# Varying an antibody against DNA polymerase III subunit theta

The target was DNA polymerase III subunit theta from Enterobacterales: MSHNIAARSKEERDKVNVDLAASGVAYKERLNMPVIAFEVQNQQPTHLQEYFVERLQFYRSVSAKYPKGADPIYAKKEDSK

The starting antibody Fv, numbered sequentially along each chain, was: VH: QVQLQESGPGLVKPSETLSLTCTVSGFDMKFWDVHWVRQAPGKGLEWLGVINAESSPTYNTPFTSRLTISVDTSKNQFSLKLSSVTAADTAVYYCARDMFGAFNHWGQGTLVTVSS VL: EIVLTQSPDFQSVTPKEKVTITCRASQSVSKNLHWYQQKPDQSPKLLIKHADYLQSGIPSRFSGSGSGTDFTLTINSLEAEDAATYYCQQGTNGVSTFGQGTKLEIK

In silico complex, binder last:
């Protein structure tokens, strides 16, 4: 099996892109950056818009575990208070 | 494929507890909010409350003392209990799934009559 | 609590005419306002979400507009099957409310 997005089926690539969009929304929300989740959802392929909801809810639950400004991707060596 | 179906006793005596279930399929209960809405005969829609499998319920203010909404993931069910019912609680009861505040999937509704 | 007030409560309309229903919120809901159609003995059906996004399978004669506190549902060229009760709904701050409903009848 290929390990990169370009070699995956179209469906697998679309799901990765939706997942990244959901992660991006949760990230911006945690940093109090402007974002409207419904508008981002509306840009996703129609058949993956519920998948977007599920991934967004997942990333929101992970984001709530960290202080504002401490994204898990960027939070190496940051202390939680 | 997303389906919600309400069920319950149809007839409840005054002062007793009304108990309903909403059986769901086609979605993961952890990630989706399910709402309860009722409609008295000839009247408008009234929101009762909301829950998902990973959250505490939220209730409409007038119902906070009488209403319990819960979930059982092993049975794919959301449940509603309304205590101390009166004739004013006679209604069709719906469950509905939320997507960013809009209710895009509804059950068929179940009529509950409160009568002696 | 956010109160939604619809207008009118009732309207009798000739086929092919334009119908306008309004919904006023007691405080801003941004674009988080949704419209439903309900026919007798049926569940409500979502027509328009987020003020102006028409749902798949809903005829294009339906449209919505508004933001903040003032919202409008429009039916261009009413059809006989559009006789129903219409509700607005919002879900701000984890709670939801419905307008009191607007009943449309065909003359």

Every structure and binding outcome here was computed rather than measured, so each is at best a reasonable guess.

## 1. Heavy Phe31 and Met99

With valine in place of heavy Phe31 and leucine in place of heavy Met99, predicted affinity came out behind the starting design's. Valine kept target Glu54 but traded Phe58 for Gln57, while leucine left target Glu50 and Val53 for Gln41. The antibody also shifted, taking light Lys49 and Tyr53 off target Phe38. The starting sequence remained the working design.

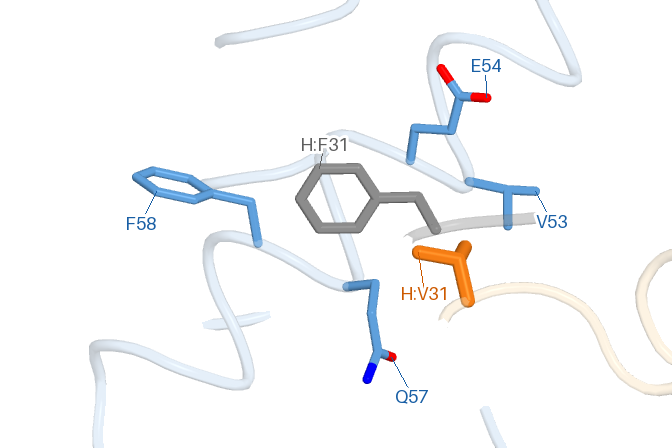
Valine in place of heavy Phe31 near target Glu54, Gln57 and Phe58, with the old side chain gray, the new one orange and target residues blue. The close-ups each come from a single predicted structure, whose polar contacts are dashed; the discussion ignores those that don't recur across predictions.

## 2. Heavy Phe31 and light Tyr53

The variant bearing threonine in place of heavy Phe31 and leucine in place of light Tyr53 was predicted to stick far worse. Phe31 had rested against target Glu54 and Phe58, and Tyr53 against target Phe38 and Asn42. Either ring may have mattered, but the variant could not be placed reliably.

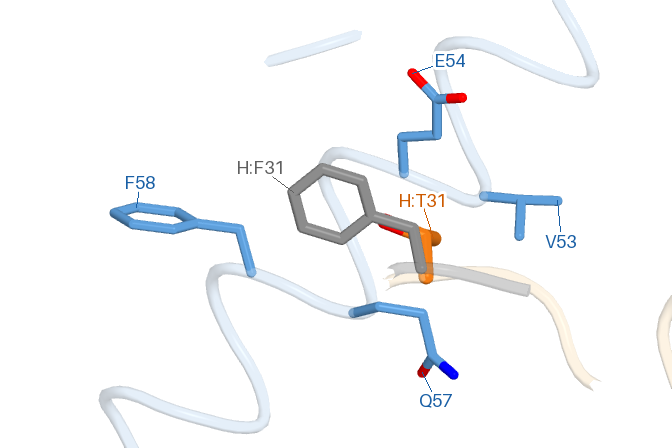
Threonine in place of heavy Phe31, overlaid on the earlier pose near target Glu54 and Phe58.

## 3. Light Val95

Engineered into the working design, isoleucine in place of light Val95 roughly preserved predicted binding. The pose moved, but neither side chain made lasting contact with the target, and the substitution was not kept.

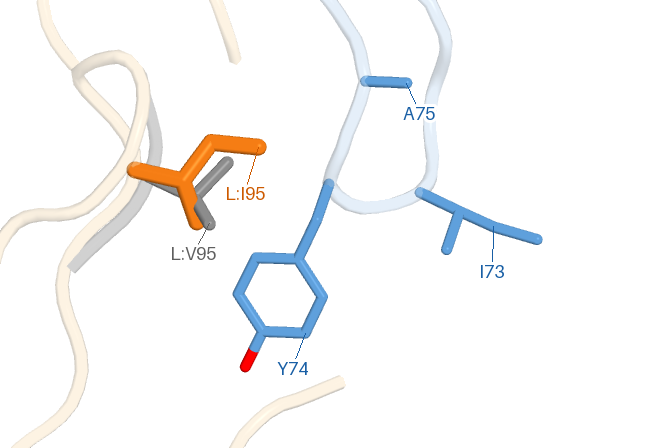
Isoleucine in place of light Val95, with target Ile73, Tyr74 and Ala75.

## 4. Heavy Phe31 and His105

When leucine was introduced in place of heavy Phe31 and aspartate in place of heavy His105, the computed verdict was severe impairment. No dependable pose emerged. His105 had only grazed target Glu50, but an aspartate there might repel that acid, and leucine might fit target Phe58 less well than a ring.

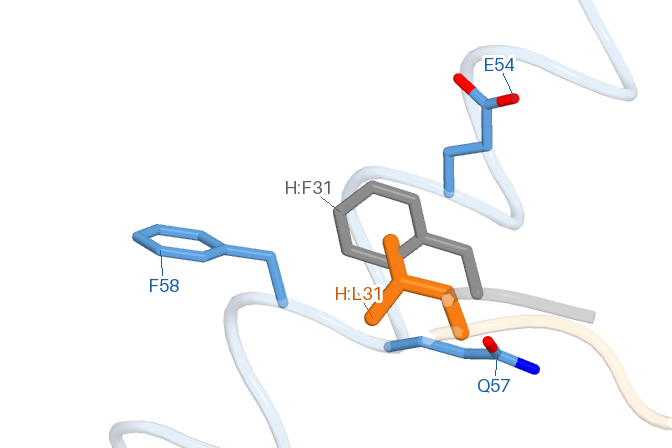
Leucine in place of heavy Phe31, with target Glu54, Gln57 and Phe58.

## 5. Heavy Arg97 and light Tyr53

Calculations indicated that asparagine in place of heavy Arg97, with glutamine in place of light Tyr53, strongly disfavored complex formation. The pair removed both the charge that formed a salt bridge with target Glu50 and a ring lying against target Phe38. Either loss could explain the result, and the new contacts were too uncertain to read.

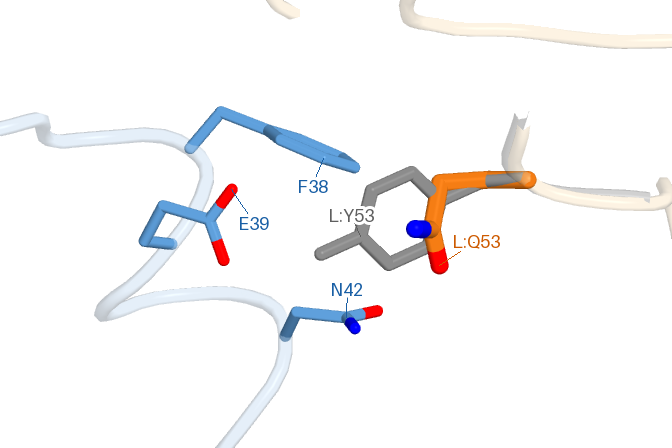
Glutamine in place of light Tyr53, overlaid on the earlier pose near target Phe38, Glu39 and Asn42.

## 6. Heavy Asp28 and Phe100

With glycine in place of heavy Asp28 and tyrosine in place of heavy Phe100, predicted affinity fell far behind, and no trustworthy pose was found. Phe100 had nestled among target Ala37, Phe38, Gln41, Phe52, Val53 and Leu56, a mostly hydrophobic patch where a hydroxyl could be costly to bury. Asp28 had only brushed target Glu54, though glycine might have loosened its loop.

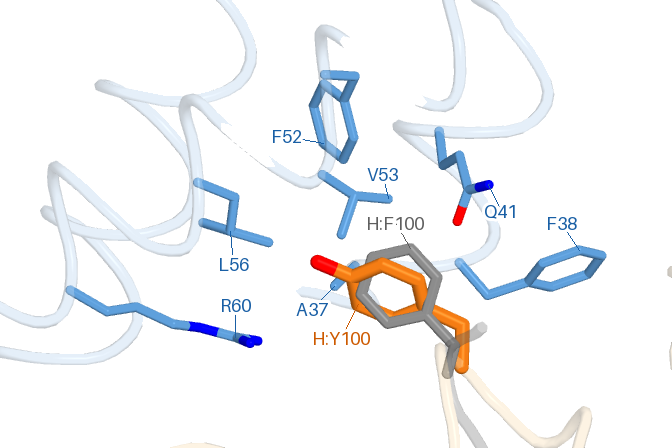
Tyrosine in place of heavy Phe100, with target Ala37, Phe38, Gln41, Phe52, Val53 and Leu56.

## 7. Heavy Asn52 and Ser55

The binder bearing aspartate in place of heavy Asn52 and glycine in place of heavy Ser55 was expected to stick about as well as the working design. Neither position engaged the target steadily, before or after. In a shifted pose, heavy His105 gained a hydrogen bond to target Glu50 while light Lys49 left target Phe38. The pair was set aside.

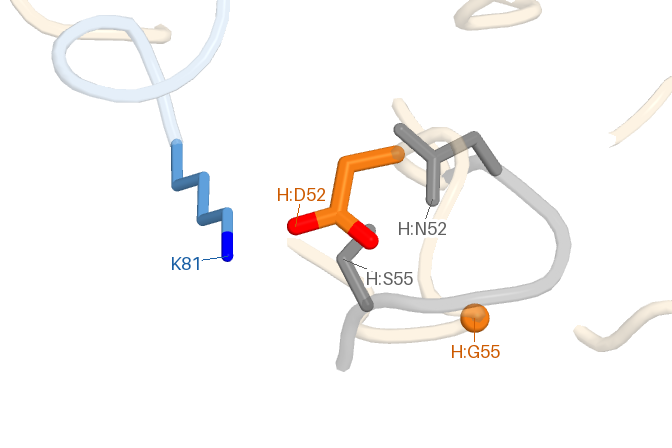
Aspartate and glycine in place of heavy Asn52 and Ser55, with target Lys81.

## 8. Heavy Ala53 and light Ser96

Built into the working design, phenylalanine in place of heavy Ala53 and threonine in place of light Ser96 tightened predicted binding. Neither position touched the target consistently in either design, so the contacts did not explain the gain. Both substitutions were carried forward.

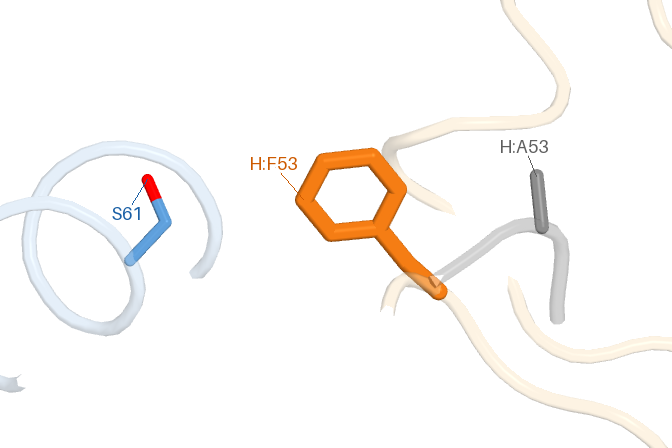
Phenylalanine in place of heavy Ala53, with target Ser61.

## 9. Heavy Phe31 and Glu54

With isoleucine in place of heavy Phe31 and valine in place of heavy Glu54, the modelled verdict was a large impairment. Phe31 now lay against target Glu54, Gln57 and Phe58, and isoleucine failed to reach the last. Neighboring heavy Trp32 also lost its hydrogen bond to target Glu54, suggesting that the disturbance spread along the loop. Heavy position 54 had no stable target contact with either side chain.

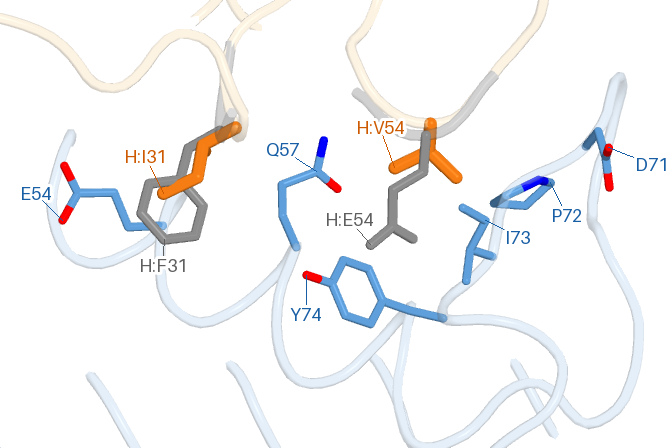
Isoleucine and valine in place of heavy Phe31 and Glu54, with target Glu54, Gln57 and Asp71 through Tyr74.

## 10. Heavy Phe100

Calculations indicated that leucine in place of heavy Phe100 favored complex formation. Leucine kept target Ala37, Phe38, Gln41 and Val53 but gave up Phe52 and Leu56, while heavy Met99 gained contact with target Gln49 and Glu50. A smaller hydrophobic side chain may have let the loop settle more comfortably, despite touching less of the target. This became the working design.

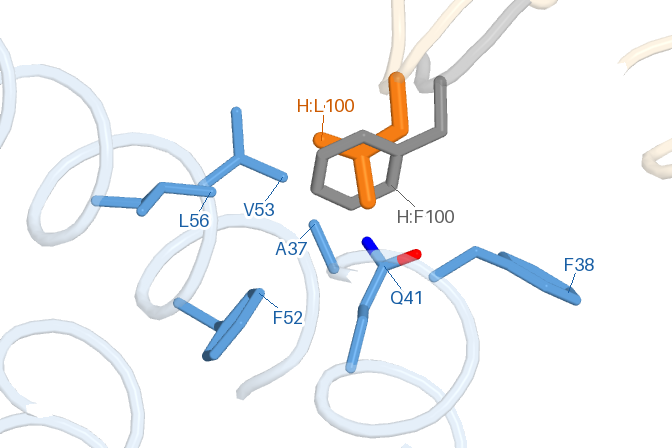
Leucine in place of heavy Phe100, with target Ala37, Phe38, Gln41, Phe52, Val53 and Leu56.

## 11. Heavy Met99 and light His50

With tyrosine in place of heavy Met99 and alanine in place of light His50, computed affinity trailed the working design's. Tyrosine kept target Val53 but exchanged Gln49 and Glu50 for Phe38 and Gln41. Alanine still touched target Phe38, but light Tyr53 lost both that residue and its hydrogen bond to target Asn42. New light-chain contacts with target Ile36 and Glu39 apparently did not compensate.

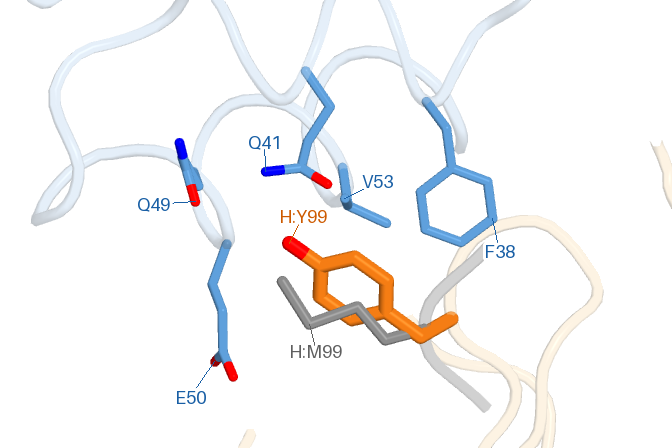
Tyrosine in place of heavy Met99, with target Phe38, Gln41, Gln49, Glu50 and Val53.

## 12. Light Gly94

The variant bearing asparagine in place of light Gly94 was predicted to hold on about as well as the working design. Neither residue had a persistent partner on the target, which probably explains the tolerance. Glycine stayed.

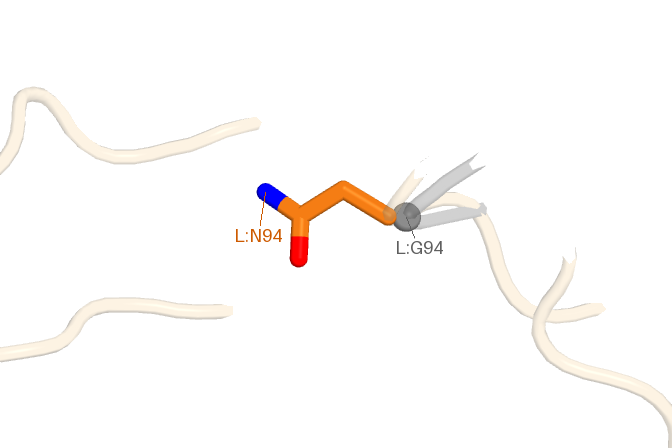
Asparagine in place of light Gly94, with no target residue near enough to draw.

## 13. Heavy Phe31

Engineered in alone, glutamine in place of heavy Phe31 loosened predicted binding. The pose shifted, and glutamine kept target Glu54 but lost Phe58. Valine and isoleucine had missed the same residue, suggesting that contact between the two aromatic rings was valuable.

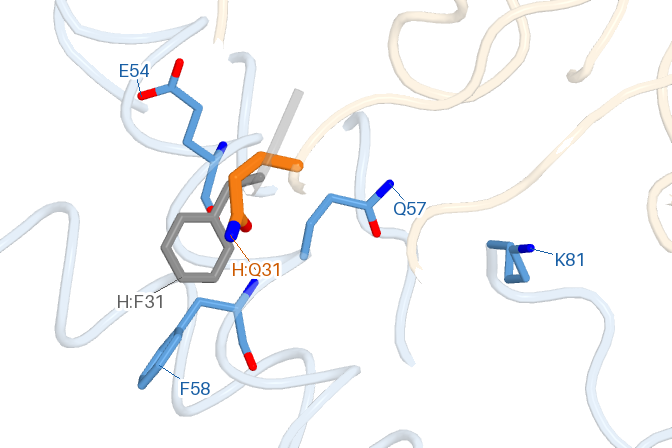
Glutamine in place of heavy Phe31, with target Glu54, Gln57, Phe58 and Lys81.

## 14. Heavy Leu100 and light Lys49

When valine was introduced in place of heavy Leu100 and isoleucine in place of light Lys49, the predicted verdict was much weaker binding. Valine retained target Ala37 and Phe38 but lost Gln41 and Val53, so it may have been too short to span the patch. Isoleucine touched target Phe38 as the framework lysine had, though it could still share the blame.

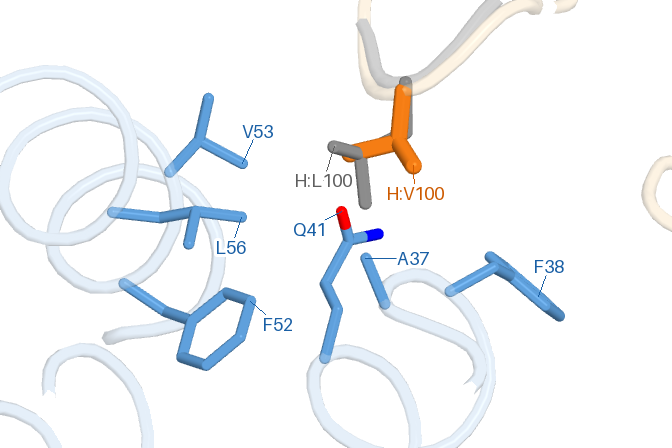
Valine in place of heavy Leu100, with target Ala37, Phe38, Gln41 and Val53.

## 15. Heavy Ser55 and Met99

Calculations indicated that glycine in place of heavy Ser55, with asparagine in place of heavy Met99, favored the complex. Methionine had leaned on target Gln49, Glu50 and Val53, whereas asparagine hydrogen-bonded to target Gln41, a natural pairing of amides. Heavy position 55 still lacked a steady target contact. The new bond was a plausible cause, but asparagine was never tested alone. Both substitutions joined the working design.

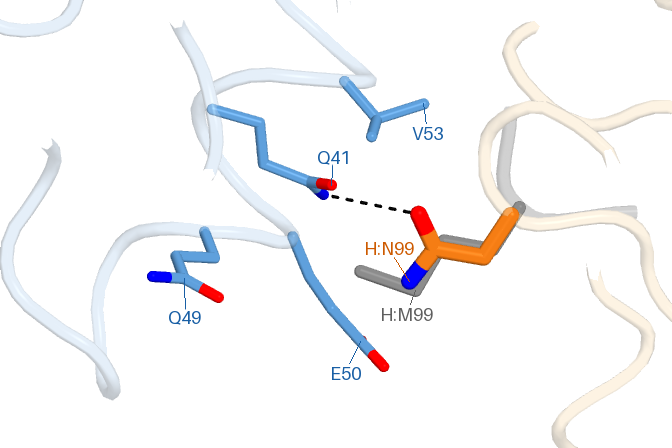
Asparagine in place of heavy Met99, with target Gln41, Gln49, Glu50 and Val53.

## 16. Heavy Phe31

With glutamine in place of heavy Phe31 in this updated design, predicted affinity came out behind. Phenylalanine had contacted target Glu54, Gln57 and Phe58, with a backbone hydrogen bond to Gln57. Glutamine kept only Glu54, and a new hydrogen bond from heavy Asp33 to target Gln57 seemingly could not make up the difference. Phenylalanine stayed.

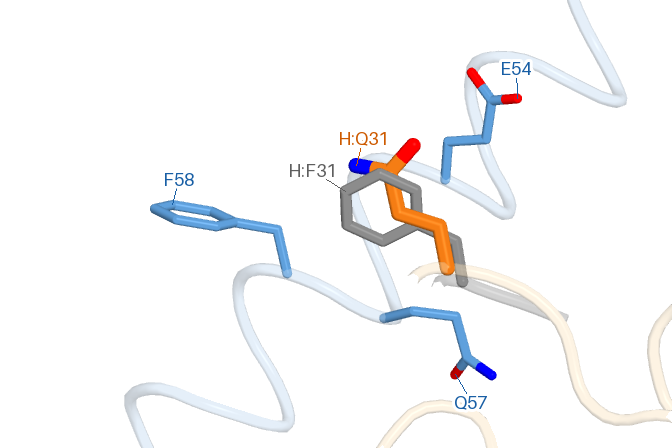
Glutamine in place of heavy Phe31, with target Glu54, Gln57 and Phe58.

## What the predictions favor

The best design was variant 15, predicted to bind far better than the start: VH: QVQLQESGPGLVKPSETLSLTCTVSGFDMKFWDVHWVRQAPGKGLEWLGVINFEGSPTYNTPFTSRLTISVDTSKNQFSLKLSSVTAADTAVYYCARDNLGAFNHWGQGTLVTVSS VL: EIVLTQSPDFQSVTPKEKVTITCRASQSVSKNLHWYQQKPDQSPKLLIKHADYLQSGIPSRFSGSGSGTDFTLTINSLEAEDAATYYCQQGTNGVTTFGQGTKLEIK

It carried heavy Phe53, Gly55, Asn99 and Leu100, plus light Thr96, and its interface with the target's helices was modelled with confidence.

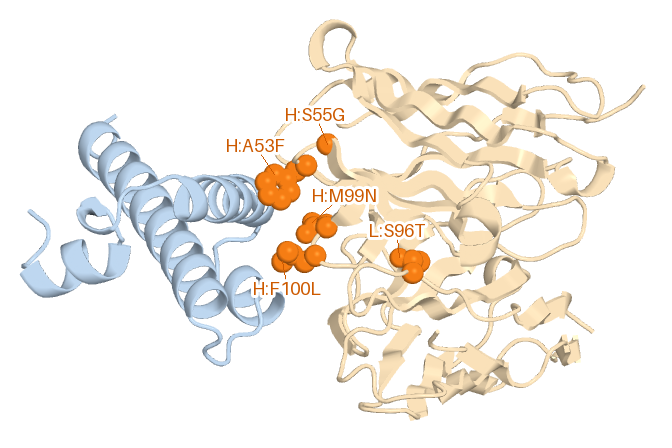
The final complex, with the target pale blue, the binder pale orange and side chains that differ from the start as orange spheres.

The predictions favor a hydrophobic side chain at heavy position 100, spanning target Ala37, Phe38, Gln41 and Val53. Leucine beat phenylalanine, while tyrosine and valine, each tested with a second substitution, appeared in much poorer variants. Next door at heavy position 99, a small amide bonding to target Gln41 looks preferable to leucine or tyrosine, though that evidence also came from pairs.

Heavy position 31 favors phenylalanine against target Phe58: every variant with an aliphatic or polar replacement fared worse, although only glutamine was tested alone. Heavy Phe53 ended up against target Gln57 and Ser61, but its own contribution was never isolated. The target's acids were met by heavy Trp32, hydrogen-bonded to Glu54, and heavy Arg97, salt-bridged to Glu50.

On the light chain, Lys49, His50 and Tyr53 gathered around target Phe38, with Tyr53 also hydrogen-bonding to target Asn42, whereas the substitutions at light positions 94 and 95 made little difference. Overall, the predictions favor keeping rings against both target Phe38 and Phe58, and avoiding changes that remove positive charge or add negative charge beside target Glu50.